User: The target is a PqqD family protein from Erythrobacteraceae. Where does my nanobody sit on it?

Target sequence: MTQAKEMQQIFAPADDVLMSDAGELKVLMSMQQGHFVELNATGRAIWERLDGMATLAAIAADLQDVYDIPPEQCEAEVLEFVGNLREHRLVEPRD

Starting nanobody: EVQLQASGGGLVQPGGSLRLSCAASGITVSSYAMSWYRQAPGKQREVVATIYTSGTILYQDSVEGRFTISRDMAKNTVYLQMNSLKPEDTAVYFCNARIIFIADENYWGQGTQVTVSS

Predicted complex (target, then binder):
């Protein structure tokens, strides 16, 4: 799958994810997997946009405006992050 | 304990080449986004090149076409091949390993000095 096609994907939180706050950090845990992930501020901002509606491209474009990140870097890092969340079964693809 | 051991710096004339090495222990380089940063005197540290876990590579505009980042999985080492060096490349170069946007997974090596002058 090319990067352009990957950026058209849509994800939402998995049904069994627990969320809690630890100060500015957000902690996610898959109840079935037992793994947890501690997100920094940018990870939290992306997580909050993974709503089953927005494409990864739309999320990356929004982050570029908010955080002044070069476009290619933003896309690569969004893909890397979502891939890691999917590997931990914290997100699921949507149509 | 995670350790990143950067080496390969030195003094070189403009137009010359150097190869930096970052040997990792305590992590597997393929599981982390691996970057080279540099810091010139009086300037902020800036990213030079990143190789992501997918194998996607990004370079700072000023070094693209001259620098090449690569990984050797067998040696658990990341390299930065620096060709056509310019005086403005003079800096301390640092190796970094991180999991993108995850807290507490961000590791730095000690720097290696690169000096480009006639």
């Amino acid at each position: 799958m090319t990067q352009a096609k990957e950026m058209q994907q849509i994800f939402a939180p998995a049904d069994d994810v627990l969320m809690s706050d630890a100060g500015e950090l957000k902690v996610l845990m898959s109840m079935q997997q037992g793994h947890f992930v501690e997100l920094n501020a940018t990870g939290r901002a992306i997580w909050e946009r993974l709503d089953g509606m927005a494409t990864l491209a739309a999320i990356a474009a929004d982050l570029q405006d908010v955080y002044d990140i070069p476009p290619e870097q933003c896309e690569a890092e969004v893909l890397e992050f979502v891939g890691n969340l999917r590997e931990h079964r914290l997100v699921e693809p949507r149509d | 304990e995670v350790q990143l051991q950067a080496s390969g710096g030195g003094l070189v004339q403009p137009g010359g080449s150097l190869r930096l090495s970052c040997a990792a222990s305590g992590i597997t380089v393929s599981s982390y986004a691996m970057s080279w940063y540099r810091q010139a005197p009086g300037k902020q540290r800036e990213v030079v090149a990143t190789i992501y876990t997918s194998g996607t590579i990004l370079y700072q505009d000023s070094v693209e076409g001259r620098f090449t980042i690569s990984r050797d999985m067998a040696k658990n080492t990341v390299y930065l091949q620096m060709n056509s060096l310019k005086p403005e490349d003079t800096a301390v170069y640092f190796c970094n390993a991180r999991i993108i946007f995850i807290a507490d997974e961000n590791y730095w090596g000690q720097g290696t000095q690169v000096t480009v002058s006639s």

Model: The site combines an acidic helical face, carrying target Glu77, Glu80 and Phe81, with a strand and loop running from Val37 to Asn40. The binder's CDR2 loop lies against the helix, while CDR3 spans both parts. Numbering is sequential along each chain, without an antibody scheme. All structures and outcomes here are computed predictions, plausible but unverified by experiment.

User: How do the binder mutations p.Ile100Val and p.Asp104Asn look for binding?

Model: Promising: predicted binding improves, making this the incumbent, the best design so far and the base for further mutations. In CDR3, Val100 keeps isoleucine's contacts with target Glu77 and Glu80. Asp104 puts a negative charge beside target Glu38, whereas neutral Asn104 hydrogen-bonds to it. Relieving that repulsion may help, though the trial isolates neither mutation.

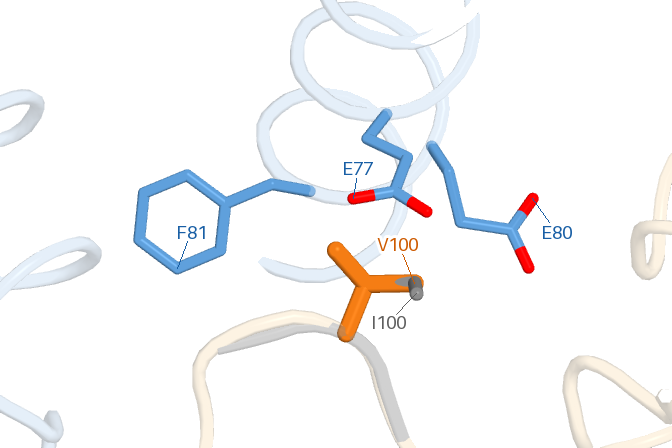
Binder p.Ile100Val, with the old side chain gray, the new one orange, and target Glu77, Glu80 and Phe81 blue. Here and below, any dashes link polar atoms that lie close in one sampled model; only those that persist from model to model count as bonds in the text.

User: Would I regret ordering p.Tyr52Val with p.Thr53Asn?

Model: Probably; predicted binding gets far worse. In the incumbent's CDR2, Tyr52 rests against target Ala76, Glu77 and Glu80 and hydrogen-bonds to Glu77, while Thr53 hydrogen-bonds to Glu80. The variant cannot be placed reliably, so its contacts are unknown.

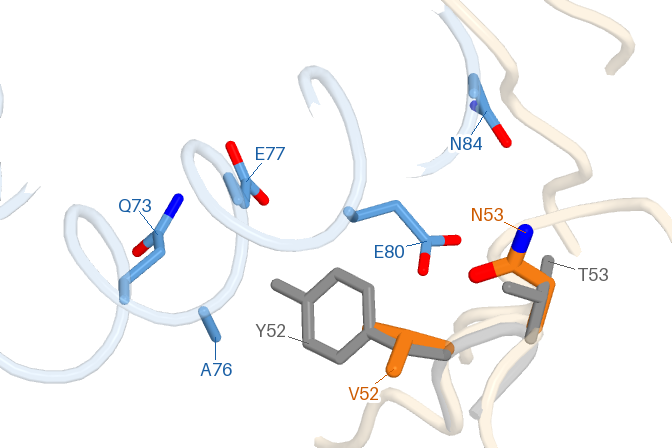
Binder p.Tyr52Val and p.Thr53Asn, overlaid on the earlier pose beside target Ala76, Glu77 and Glu80.

User: Do p.Tyr52Ile, p.Leu58Val and p.Phe101Ser together hurt binding?

Model: Yes, modelled binding suffers badly, and no trustworthy pose emerges. All three side chains shrink: Tyr52 on the target helix, Leu58 against target Glu72 and Gln73, and Phe101 among target Thr42, Gly43, Ile46, Glu77 and Phe81. Their effects cannot be separated.

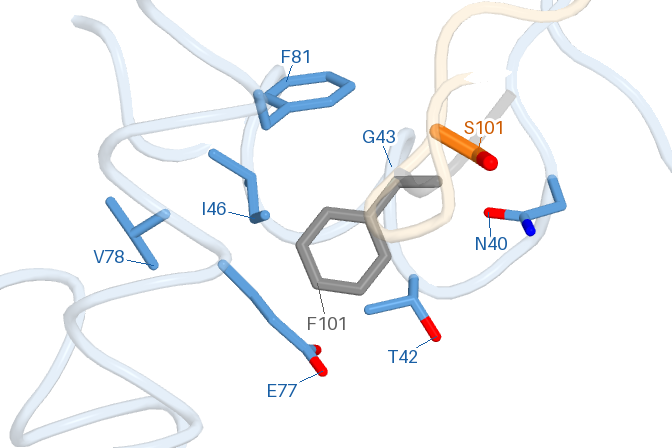
Binder p.Phe101Ser near target Thr42, Gly43, Ile46 and Phe81.

User: How does p.Phe101Gly look on its own?

Model: Promising: computed binding improves, and this becomes the incumbent. Gly101 gives up the ring's packing but keeps the backbone hydrogen bond to target Asn40. Binder Val100 now reaches target Phe81, and binder Ala103 trades contact with target Leu25 for Asn40. Glycine's small size and flexibility may let the loop settle better.

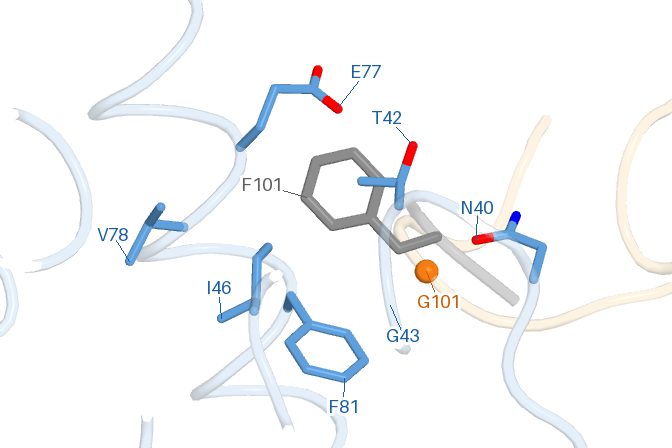
Binder p.Phe101Gly near target Asn40, Ile46 and Phe81.

User: Is p.Ala33Pro with p.Ile99Tyr and p.Gly101Tyr something I'd regret ordering?

Model: Probably; expected binding gets worse. Pro33 in CDR1 and Tyr99 in CDR3 add packing against target Glu80, and Tyr101 recovers phenylalanine's contacts plus a hydrogen bond to target Glu77. Despite these and other gains, binder Arg98 loses its salt bridge to Glu77, and binder Val100 loses target Glu80 and Phe81. The added bulk may displace more useful interactions.

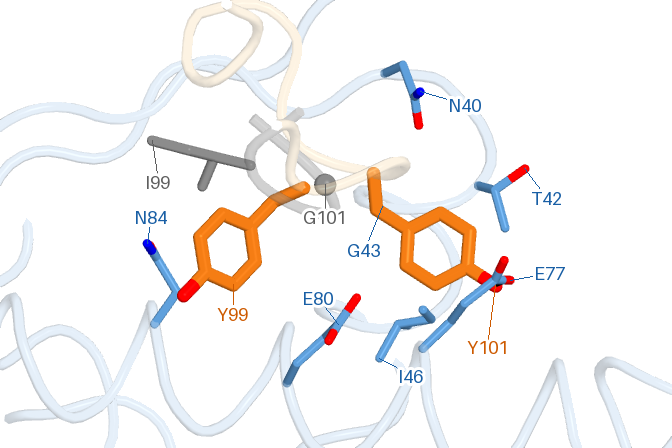
Binder p.Gly101Tyr and p.Ile99Tyr near target Asn40, Glu77, Glu80 and Asn84.

User: Do p.Arg98Lys, p.Ile102Thr and p.Asn104Asp hurt binding?

Model: Yes, they are predicted to weaken it. Lys98 only grazes target Glu77, where arginine forms a salt bridge. Thr102 exchanges packing on target Val37 for a backbone hydrogen bond to Asn40, and Asp104 returns a negative charge beside target Glu38. Binder Val100 also loses target Phe81. Any of these could contribute.

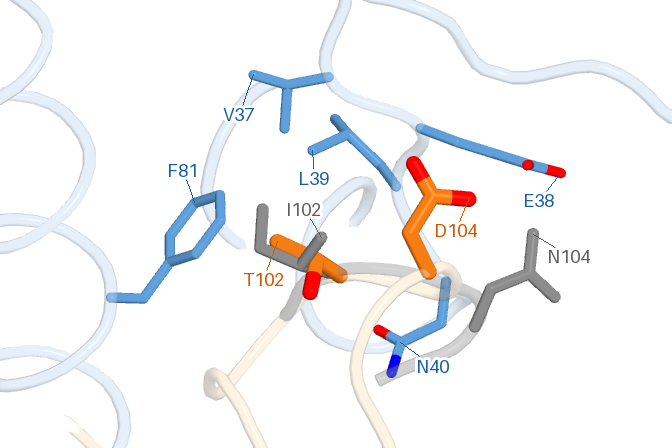
Binder p.Ile102Thr and p.Asn104Asp near target Val37, Glu38 and Asn40.

User: How does p.Ile102Lys look for binding?

Model: Poor; modelled binding deteriorates. Both side chains lie against target Val37, so the contacts don't explain it. Perhaps a charged residue suits that nonpolar neighbour less well.

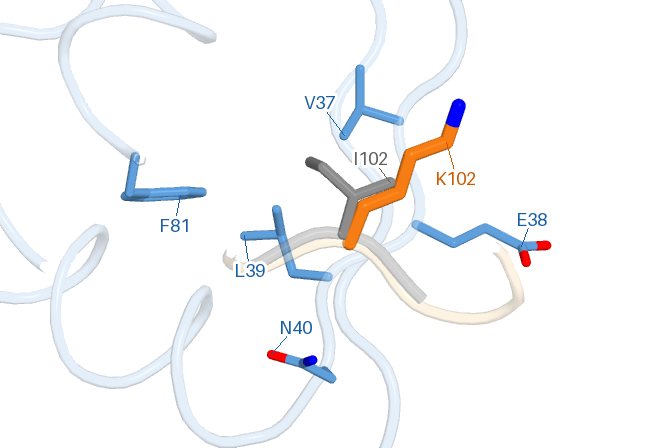
Binder p.Ile102Lys near target Val37, Glu38 and Leu39.

User: Would I regret combining p.Tyr52Leu, p.Gly101Ser and p.Asn104Asp?

Model: Probably; predicted binding falls sharply, with no dependable pose. Leucine cannot supply Tyr52's hydrogen bond to target Glu77, serine adds a side chain near target Asn40, and aspartate may repel target Glu38. These are chemical inferences only.

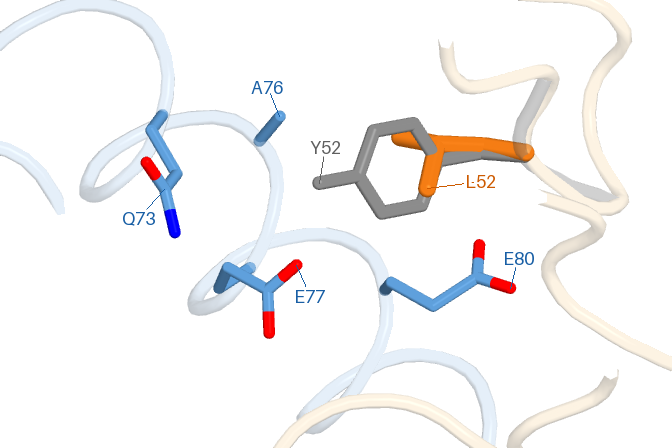
Binder p.Tyr52Leu, overlaid on the earlier pose beside target Ala76, Glu77 and Glu80.

User: Does p.Val100Leu hurt binding?

Model: Yes, the predicted loss is large. Leu100 still meets target Glu77 and Glu80 but loses valine's packing on Phe81 and its backbone hydrogen bond to target Asn84. Both residues are hydrophobic, so shape seems to matter: valine is shorter and branches closer to the backbone.

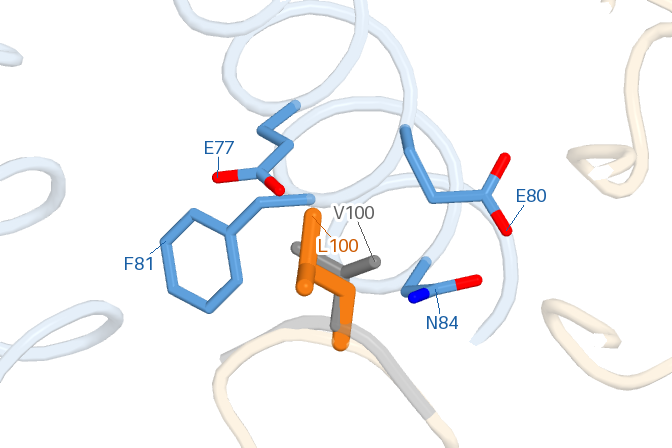
Binder p.Val100Leu near target Glu77, Glu80, Phe81 and Asn84.

User: How do p.Ala33Val and p.Gly101Leu look?

Model: Poor; computed binding deteriorates greatly. Val33 presses on target Glu80, which alanine hardly reaches. Leu101 keeps the backbone bond to target Asn40 and adds packing there and on Thr42, Gly43, Ile46 and Phe81. These added contacts leave the decline unexplained.

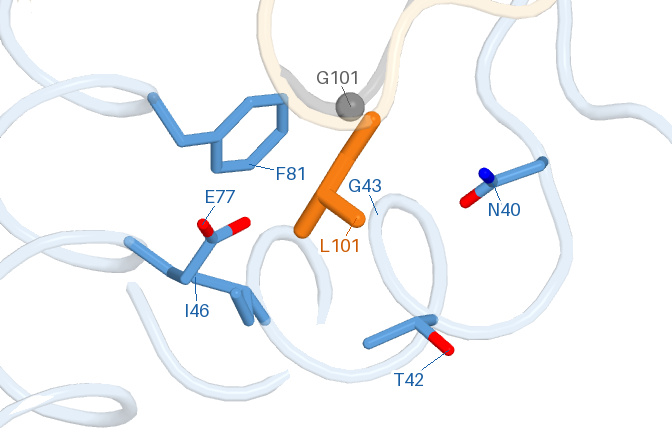
Binder p.Gly101Leu near target Asn40, Thr42, Ile46 and Phe81.

User: Is p.Arg98Tyr with p.Gly101Leu an order I'd regret?

Model: Probably; expected binding is far worse, and the binder's placement is uncertain. Tyrosine lacks the charge for Arg98's salt bridge to target Glu77. However, Leu101 also appears in the previous trial, so that bridge cannot take sole blame.

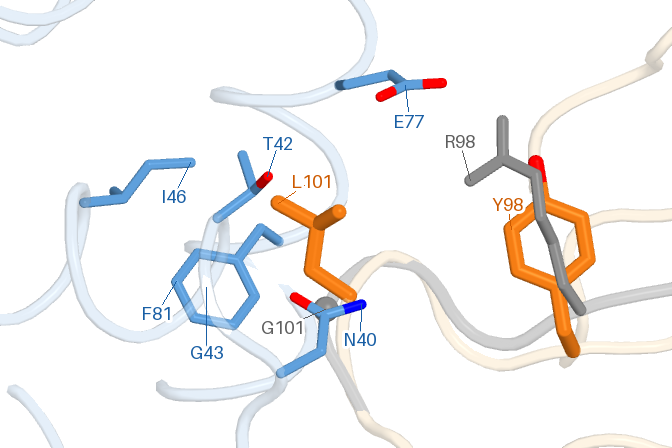
Binder p.Gly101Leu and p.Arg98Tyr near target Asn40, Glu77 and Phe81.

User: Do p.Tyr52Ser, p.Arg98Ser and p.Gly101Asn hurt binding?

Model: Yes, severely in the prediction, which offers no reliable pose. The serines replace two side chains that hold target Glu77, while asparagine may constrain the loop near target Asn40. Their individual costs are unknown.

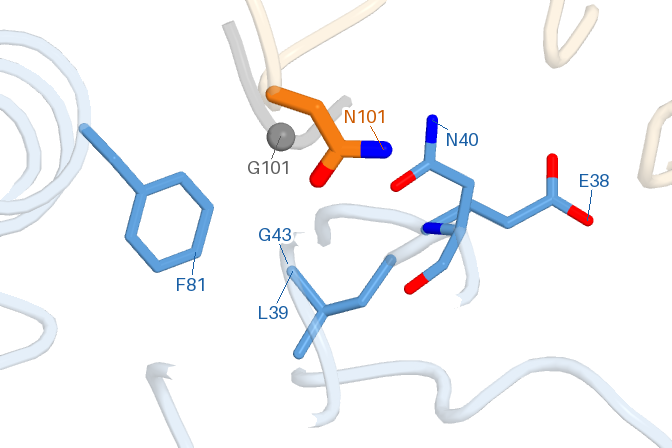
Binder p.Gly101Asn near target Asn40, Gly43 and Phe81.

User: How does p.Thr53Ser look?

Model: Unremarkable, with predicted binding about the same, so the incumbent keeps threonine. Ser53 loses packing on target Glu80 but retains both the backbone and side-chain hydrogen bonds to it. Threonine's methyl group therefore seems dispensable.

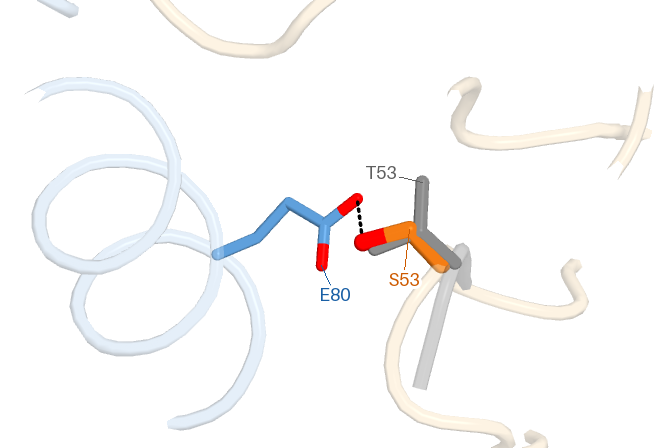
Binder p.Thr53Ser beside target Glu80.

User: Would I regret ordering p.Ser54Thr, p.Thr56Ile and p.Ile99Leu?

Model: No, modelled binding improves, and all three enter the incumbent. Ser54 only brushes target Glu80, whereas Thr54 packs against target Leu79. Ile56 turns a marginal contact with target Gln3 into packing on Gln3 and Ala76. Leu99, meanwhile, eases away from target Asn84. Extra nonpolar contact from CDR2 is a plausible cause, but no mutation is tested alone.

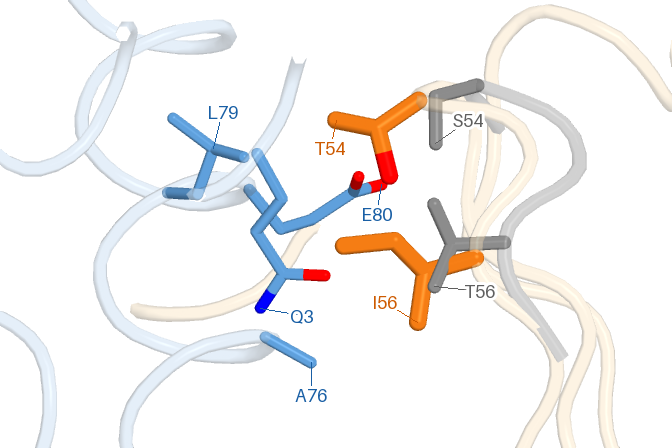
Binder p.Thr56Ile and p.Ser54Thr near target Gln3, Ala76, Leu79 and Glu80.

User: Does p.Tyr52Ile alone hurt binding?

Model: Yes, predicted binding drops steeply, leaving no credible pose. This isolates binder position 52. Isoleucine has neither the flat ring that covers target Ala76, Glu77 and Glu80 nor a hydroxyl for Glu77, and a need for those features would fit every replacement tried there.

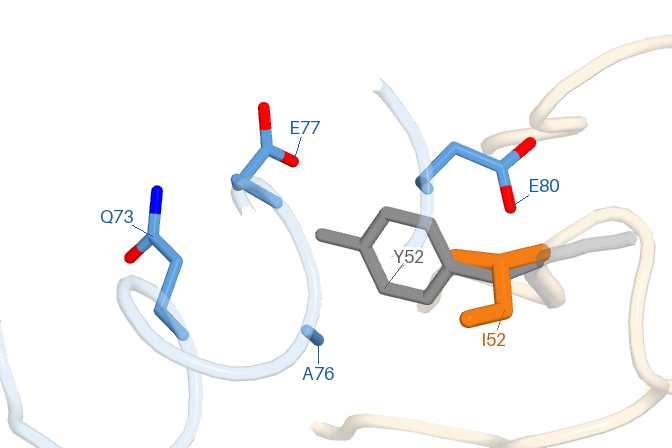
Binder p.Tyr52Ile, overlaid on the earlier pose beside target Ala76, Glu77 and Glu80.

User: How do p.Thr53Asn, p.Leu99Ala and p.Val100Tyr look?

Model: Poor; computed binding is far worse. Asn53 swaps the hydrogen bonds to target Glu80 for one to Asn84, and Ala99 makes only glancing contact. Tyr100 reaches target Ile46 and hydrogen-bonds to Glu77 and Glu80, but loses Phe81, which binder Ile102 now touches, and the backbone bond to Asn84. Those losses echo p.Val100Leu, though the other mutations may matter too.

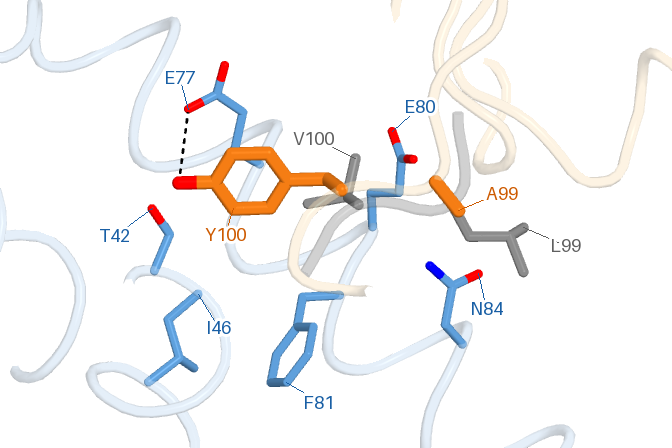
Binder p.Val100Tyr and p.Leu99Ala near target Ile46, Glu77, Glu80, Phe81 and Asn84.

User: Which design is best overall, and what does this target want?

Model: The incumbent carrying p.Ser54Thr, p.Thr56Ile, p.Ile99Leu, p.Ile100Val, p.Phe101Gly and p.Asp104Asn. It is predicted to bind far better than the start, with a confidently modelled interface.

Final sequence: EVQLQASGGGLVQPGGSLRLSCAASGITVSSYAMSWYRQAPGKQREVVATIYTTGIILYQDSVEGRFTISRDMAKNTVYLQMNSLKPEDTAVYFCNARLVGIANENYWGQGTQVTVSS

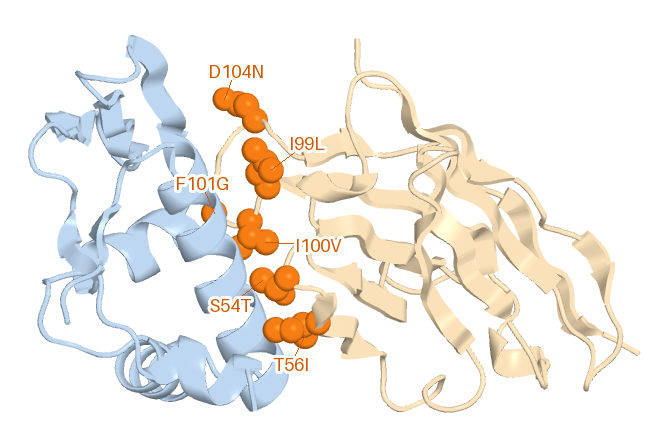
The final complex, with the target pale blue, the binder pale orange and side chains that differ from the start as orange spheres.

On the target's helical face, the predictions favor binder Tyr52 and Arg98 holding Glu77, a small hydroxyl residue at 53 for Glu80, and compact Val100 against Phe81. Binder Thr54, Ile56 and Leu58 extend the packing, though their separate contributions are untested.

Along the target's strand and loop, they favor backbone hydrogen bonds from binder Gly101 to Asn40 and from binder Ala103 to Glu38, with nonpolar Ile102 against target Val37 and neutral Asn104 beside target Glu38.

They argue against replacing binder Tyr52, enlarging Val100 or putting lysine at 102. With less certainty, since the evidence comes mostly from combined mutations, they also disfavor losing Arg98, an acid at 104 and bulk at 101, even where that bulk adds contacts.